The target is a hydrogenase maturation protease from a Gammaproteobacteria bacterium. The site is a largely hydrophobic patch of helices and loops with glutamates along one edge, and a 63-residue minibinder lies against it using its second and third helices.

Target sequence: MKTDRSPLLVMGYGNPARGDDGLAPAFIERLRHLNLAGVETRVEYQLCVEYALELGNYERVVFVDASLETTPPFRHALLGPDAARHLDTHGLSPGALIFLAETLFGGVPSASLLAIRGYQFQPFVESLCPAAEKNLSLALEYFVGWIGKQYPRDALAGGV

Starting binder: MEKIIEKMSEEELIEVFKEGIKEAAKEKEKIKETGDPPTIEVLAAYREFLQAAFTVLVKRKNQ

Folding the sequences together gives this model.
Amino acid sequence: MKTDRSPLLVMGYGNPARGDDGLAPAFIERLRHLNLAGVETRVEYQLCVEYALELGNYERVVFVDASLETTPPFRHALLGPDAARHLDTHGLSPGALIFLAETLFGGVPSASLLAIRGYQFQPFVESLCPAAEKNLSLALEYFVGWIGKQYPRDALAGGV
Amino acid sequence: MEKIIEKMSEEELIEVFKEGIKEAAKEKEKIKETGDPPTIEVLAAYREFLQAAFTVLVKRKNQ
């Protein structure tokens, strides 16, 4: 039986006016230009609780953010519900959002976090530092390859 | 705000939370259409309430 859920949502969050916090918005912009079928994109300033209502509409959700703590160039890791770490620099964490979606609405996508290593987060800087630019490029190359493994050429056209 | 929320049963809390999320989503759509200052304040109030409710729910799960 086919589901009516969309295959993939890629949700980036961060403030492009705060230096490397613009990594996720920049990632989404570049991914969007590729026009990949079956890949929906969203960019937000920060995650908010109302997004829990939408997550069940997707088979898979990838959250993208900037991280001071991940080993460069990036880390892509599975996410489960994680209410214990409900706040980060961007407000609500992806793990908390998944917890809410599961607890309140029962529909939970397969979820992961693509954390791209950033370095400088000064306000009123609308550019990425050179090292962050390199990490962004590597993350995008990796992610396009990852999409291809999850969704072989014909899978996003409705065939499995 | 947490004091009132902490008196709710878990069933009440979940139901109020679900309705609050739905109302926040409606206000966000209104902001896209109008940008009306009272609507922005209403959305902020819903988000503040929902974050407080989340904090209470997490505290209960950890006990």
């Amino acid at each position: 039986m086919k589901t009516d859920r969309s295959p993939l949502l890629v949700m980036g969050y961060g403030n492009p006016a705060r230096g490397d916090d613009g990594l996720a918005p920049a990632f989404i912009e570049r991914l969007r230009h590729l026009n990949l079928a079956g890949v929906e994109t969203r960019v937000e300033y920060q995650l908010c609780v109302e997004y829990a209502l939408e997550l069940g509409n997707y088979e898979r959700v990838v959250f993208v953010d900037a991280s001071l703590e991940t080993t460069p160039p990036f880390r892509h890791a599975l996410l489960g519900p994680d209410a214990a770490r409900h706040l980060d620099t961007h407000g609500l964490s992806p793990g908390a959002l998944i917890f809410l979606a599961e607890t309140l609405f029962g529909g939970v996508p397969s979820a992961s976090l693509l954390a791209i290593r950033g370095y400088q987060f000064q306000p009123f800087v609308e550019s990425l530092c050179p090292a962050a630019e390199k990490n962004l490029s590597l993350a995008l190359e990796y992610f396009v390859g990852w999409i291809g493994k999850q969704y072989p050429r014909d899978a996003l056209a409705g065939g499995v | 705000m947490e004091k009132i929320i902490e008196k709710m049963s878990e069933e009440e809390l979940i139901e109020v939370f679900k309705e609050g999320i739905k109302e926040a989503a409606k206000e966000k759509e209104k902001i896209k259409e109008t940008g009306d200052p009272p609507t922005i304040e209403v959305l902020a109030a819903y988000r503040e309430f929902l974050q407080a409710a989340f904090t209470v729910l997490v505290k209960r799960k950890n006990q």

All structures and outcomes here are computed, and none has been confirmed by experiment. Mutations are always in the binder. Each mutant is built on and compared with the template, meaning the best design so far, initially the starting binder.

The combination K18T, K22Q, A24E and F54W is predicted to be harmful. No reliable pose emerges, so the cause is uncertain. Tryptophan may crowd the space F54 fills against target A96, F99 and L100, while E24 would put an acid near target E50.

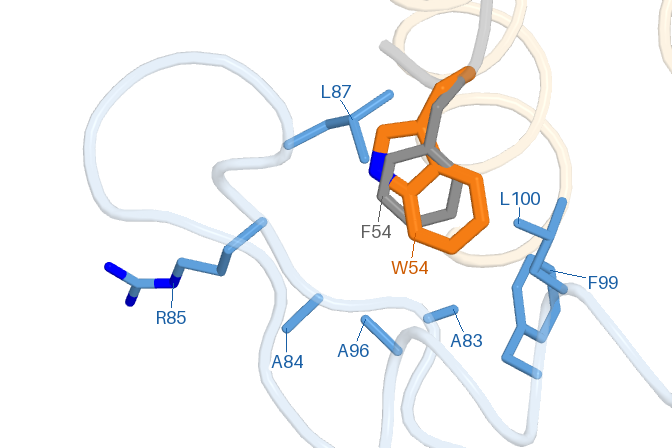
F54W near target A96, F99 and L100, with the old side chain gray, the new one orange and target residues blue. Each close-up shows one of several predicted models, with close polar atoms joined by dashes; the text goes by what most predictions agree on, which may be fewer bonds.

K18Q, I21R, R47M and L57F together are also predicted to be harmful, with no dependable placement. Methionine cannot keep R47's salt bridge to target E50, and arginine puts a charge where I21 meets target F105. Either could contribute.

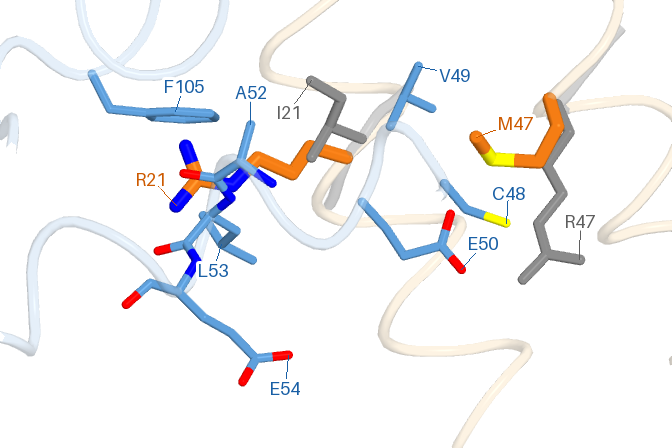
I21R and R47M laid onto the template's pose, near target C48, E50 and F105.

Pairing K22M with R47Y is predicted to be harmless, and the template stays. M22 touches target L53 as the lysine did. Y47 replaces the salt bridge with a hydrogen bond to target E50 and rests against target V49 and T89, which may compensate for the lost charge.

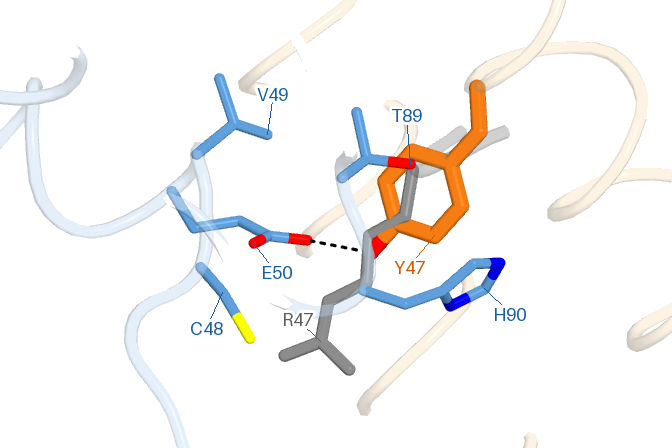
R47Y beside target V49, E50 and T89.

For I21M, K28Y, V58P and K61R, the prediction is no real change, so none is kept. M21 reaches further across the hydrophobic patch, adding target V49, A52, L100 and L104. Y28, however, gives up the lysine's salt bridge to target E44 and hydrogen bond to target Y51. Gains and losses may cancel.

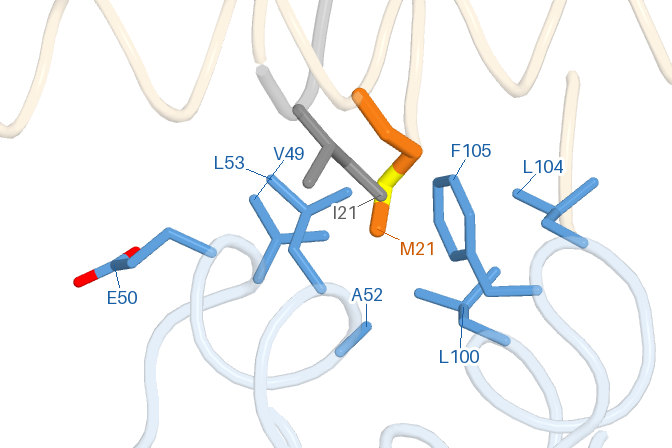
I21M among target V49, A52, L100, L104 and F105.

I5F, K18R, K22R and A25V are predicted to be helpful as a set, and become part of the template. R18 keeps the lysine's packing on target L104 and F105 and adds a hydrogen bond to the L104 backbone. V25 settles against target L53, which alanine only grazed. Both are plausible contributors, whereas R22 loosens its contact with that leucine and F5 makes no lasting contact.

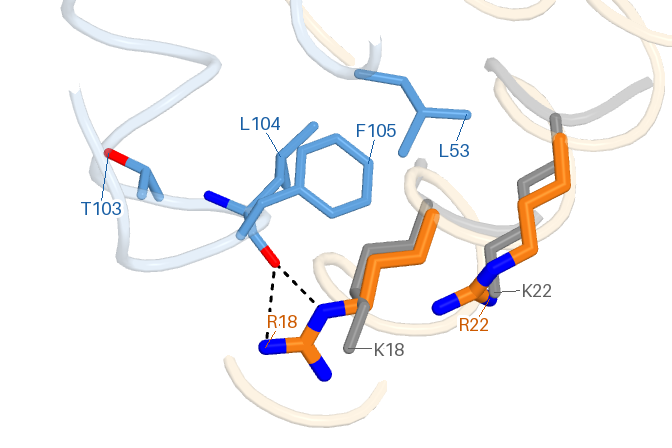
K18R and K22R near target L53, L104 and F105.

I21M with Q51D comes out as harmful in the prediction, leaving no trustworthy pose. M21 was tolerated in different company, so suspicion leans toward the aspartate, which puts a charge near target L87 and D88.

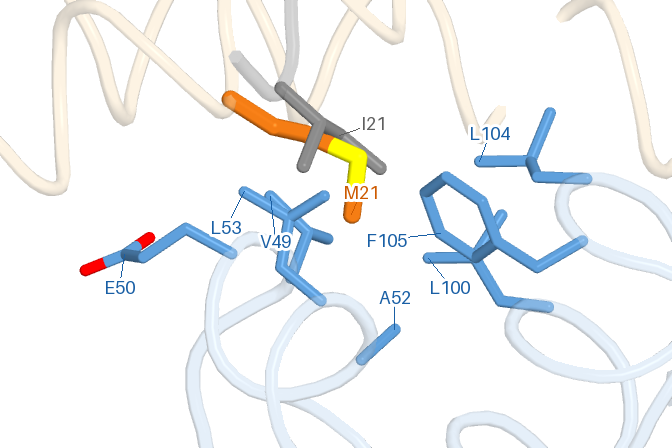
I21M near target E50, L53 and F105.

Combining R18V, I21Q, V58W and N62Q is predicted to be very harmful. The binder cannot be placed reliably. Valine cannot make R18's side-chain hydrogen bond, glutamine makes position 21 polar, and tryptophan may be too large for V58's spot against target A83, H86 and L87.

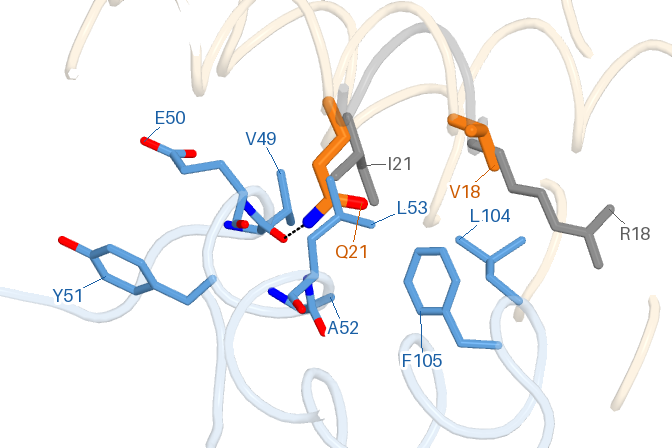
I21Q and R18V near target L53, L104 and F105.

The prediction for I21A plus R47F is strongly harmful, again without a credible pose. Alanine removes most of the side chain lying against target E50, L53 and F105. Phenylalanine lacks the hydroxyl through which Y47 bonded to target E50, hinting that this glutamate needs a polar partner.

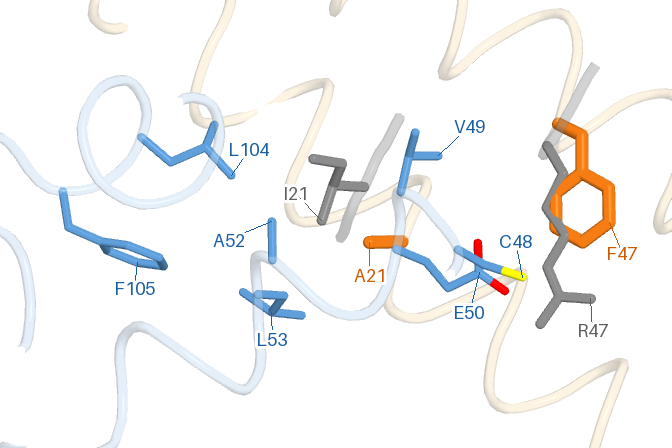
I21A and R47F near target C48, E50, L53 and F105.

V25T, K28L, L50Y and Q51E are jointly predicted to be very harmful, and the pose becomes uncertain. Leucine cannot reproduce K28's polar bonds to target E50 and Y51. The other mutations bring polar groups near target L53, V49 and L87, so blame cannot be assigned.

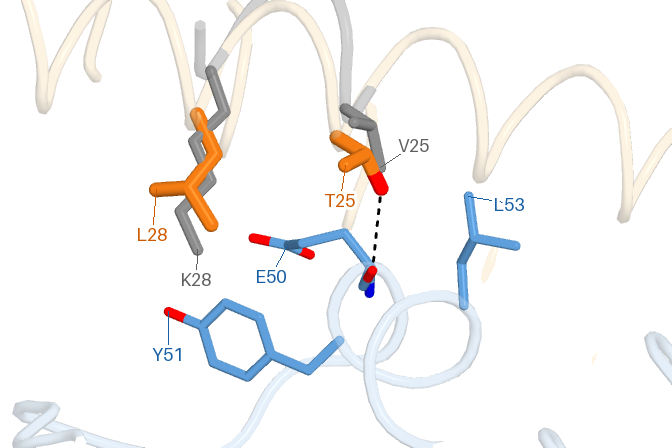
K28L and V25T near target E50, Y51 and L53.

With L43K, R47G, L50I and L57M, the predicted effect is harmful and no clear pose remains. L50I and L57M keep hydrophobic side chains at positions facing target V49 and F99. Glycine is the likelier problem, since it deletes the salt bridge to target E50 and tends to destabilize helices.

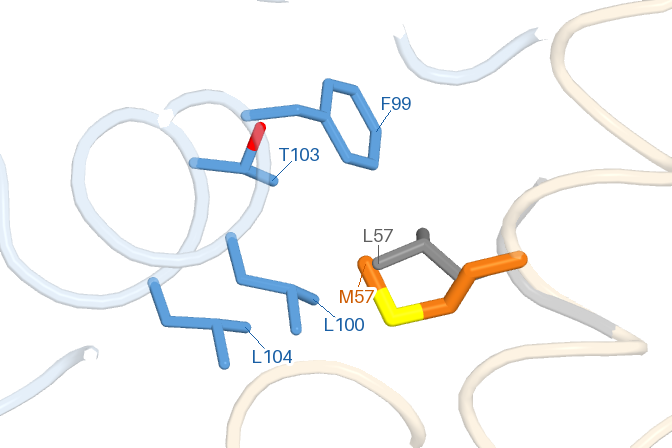
L57M near target F99, L100, T103 and L104.

L50M and F54Y are predicted to be harmless together, leaving the template unchanged. M50 covers target V49 as leucine did. Y54 stays against target F99 and L100 and adds a hydrogen bond to the backbone of target A84, perhaps offset by binder K28 losing its bond to target Y51.

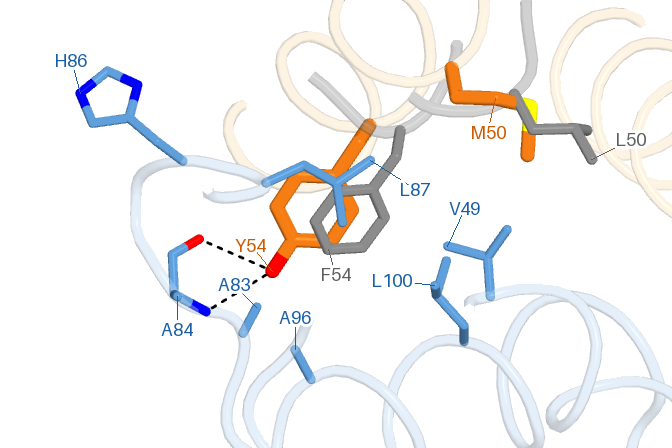
F54Y and L50M near target V49, A84, L87 and L100.

The mutant with L43N and F54L has a harmful predicted outcome and no well-defined placement. L43 only brushed the target, while F54 sat among target H86, L87, L92, F99 and L100. Leucine may be too small to fill that pocket.

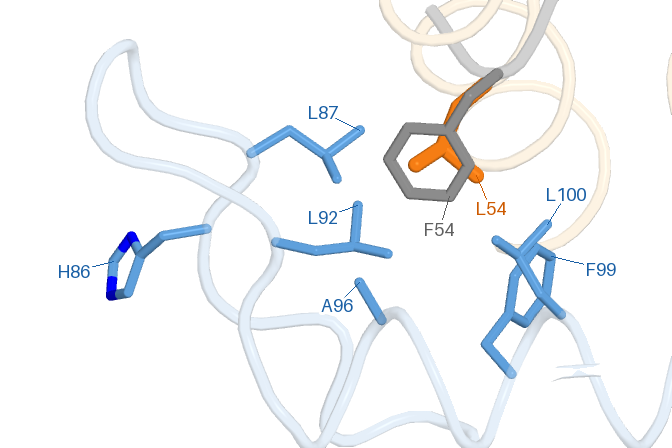
F54L among target H86, L87, L92, F99 and L100.

Taken together, I14Q, A53M, F54Y and K59A are predicted to be helpful, and all join the template. Q14 still touches target L104, M53 and A59 make no steady contact, and Y54 lies against target A96, F99 and L100. Binder F17 picks up target V49, and binder V25 reaches target E50. Slightly better seating is possible, but F54Y brought no net gain earlier and cannot take the credit alone.

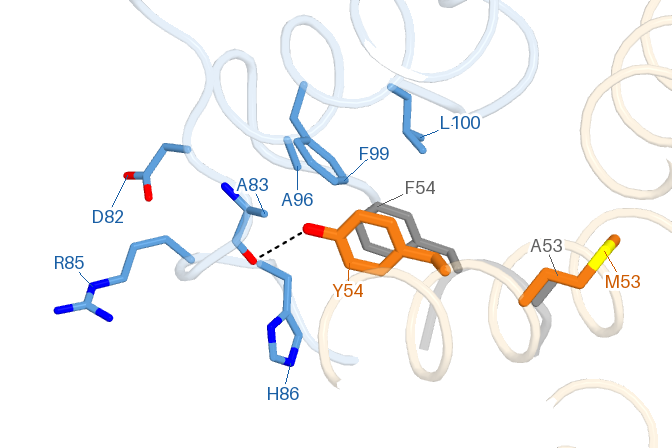
F54Y and A53M near target A96, F99 and L100.

K28S with L50T is predicted to be severely harmful. Serine still touches target E50, but loses the lysine's salt bridges to target E44 and E50 and its hydrogen bond to target Y51. T50 keeps target V49 and adds L92, while binder F17 loses target V49 and L100. Both the charged edge and the hydrophobic center seem to suffer.

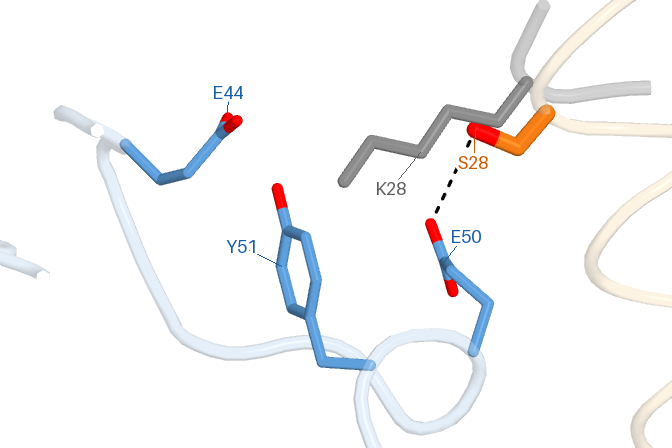
K28S near target E44, E50 and Y51.

G20T, K28S, Y54K and N62A likewise give a very harmful prediction, here with no reliable pose. Besides removing K28's charge, this mutant swaps the ring against target A96, F99 and L100 for a lysine, which is probably costly to bury.

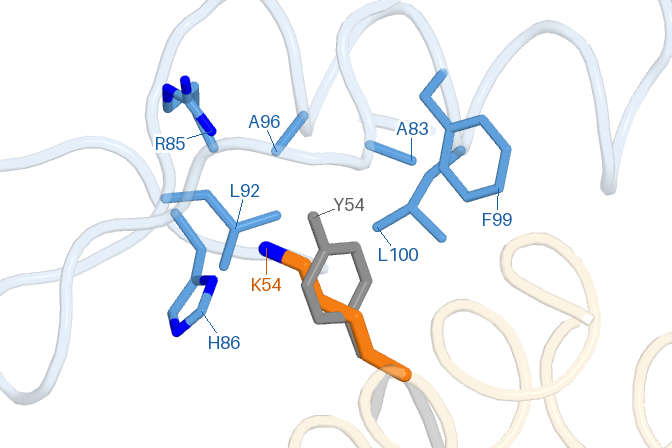
Y54K laid onto the template's pose, near target A96, F99 and L100.

R47S plus L57V is predicted to be very harmful. V57 retains leucine's contact with target F99, although binder Y54 shifts from that residue to target L92. Serine is too short to keep arginine's contact with target C48 or its salt bridge to target E50.

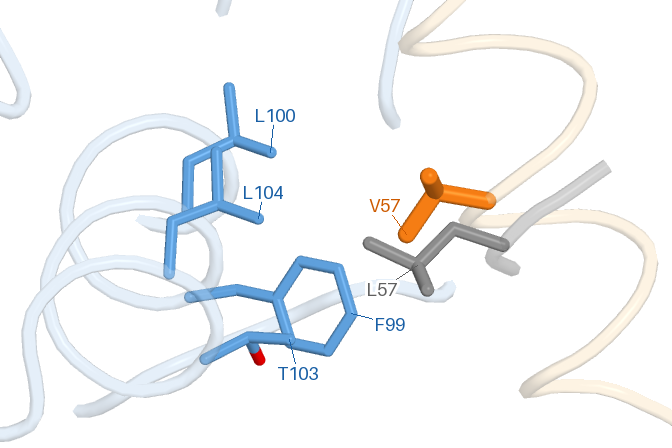
L57V near target F99, L100, T103 and L104.

When R47S is paired with V58I, the predicted effect is just as clearly very harmful. I58 keeps target A83 and adds F99, but S47 again holds nothing, and binder Y54 again leaves target F99. Two large drops sharing R47S point toward the missing arginine, though it is never changed alone.

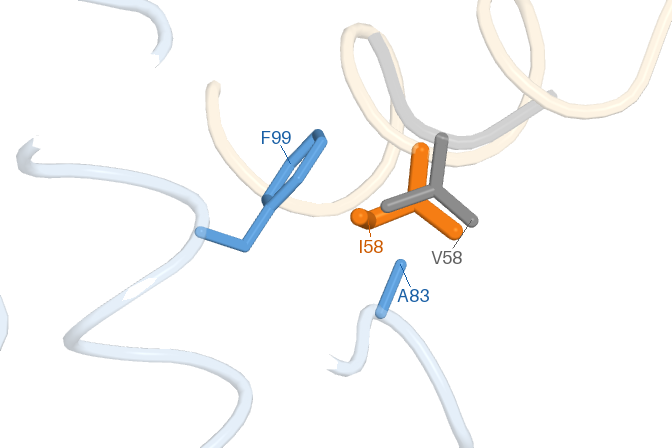
V58I beside target A83 and F99.

K3E and Q51M are predicted to be helpful, and both are kept. Neither original residue had a steady target contact, and E3 still has none. M51 now nestles against target V49, L87 and L92. Its flexible, nonpolar chain probably explains the gain, consistent with the poor showing of mutants carrying acids here.

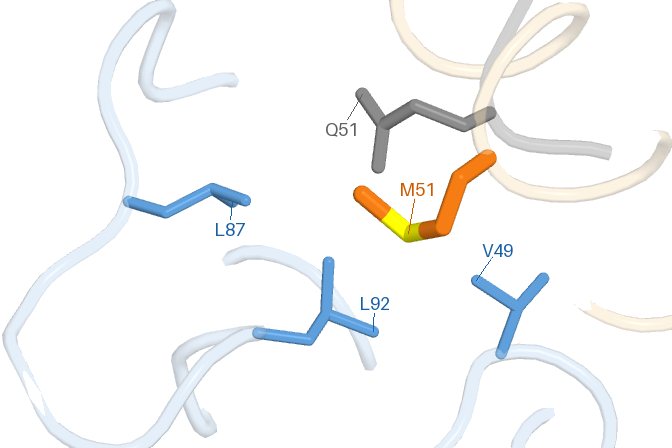
Q51M against target V49, L87 and L92.

That mutant is the best design overall, with a confidently modelled interface that is predicted to be far better than the starting one. It carries K3E, I5F, I14Q, K18R, K22R, A25V, Q51M, A53M, F54Y and K59A.

Final binder: MEEIFEKMSEEELQEVFREGIREAVKEKEKIKETGDPPTIEVLAAYREFLMAMYTVLVARKNQ

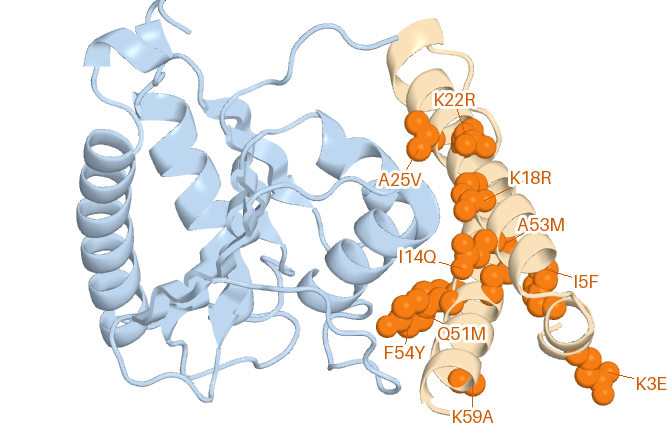
The final complex, with the target pale blue, the binder pale orange and side chains that differ from the start as orange spheres.

For this target, the predictions favor a hydrophobic center with polar bonds at its edges. In the center, that means phenylalanine or tyrosine at binder position 54 against target F99 and L100, and methionine at 51 against target V49, L87 and L92. Binder F17, I21, V25 and L50 supply further nonpolar cover over target V49, L53, L100 and F105.

At the edges, they favor long basic side chains on the binder: R47 for target E50, K28 for target E44 and Y51, and R18 for the backbone of target L104. Tyrosine appears tolerable at 47 or 28.

They disfavor short or purely nonpolar residues at binder positions 28 and 47, small or polar ones at 21, acids at 51, and leucine, lysine or tryptophan at 54. Since every mutant combines several mutations, each of these preferences is an inference.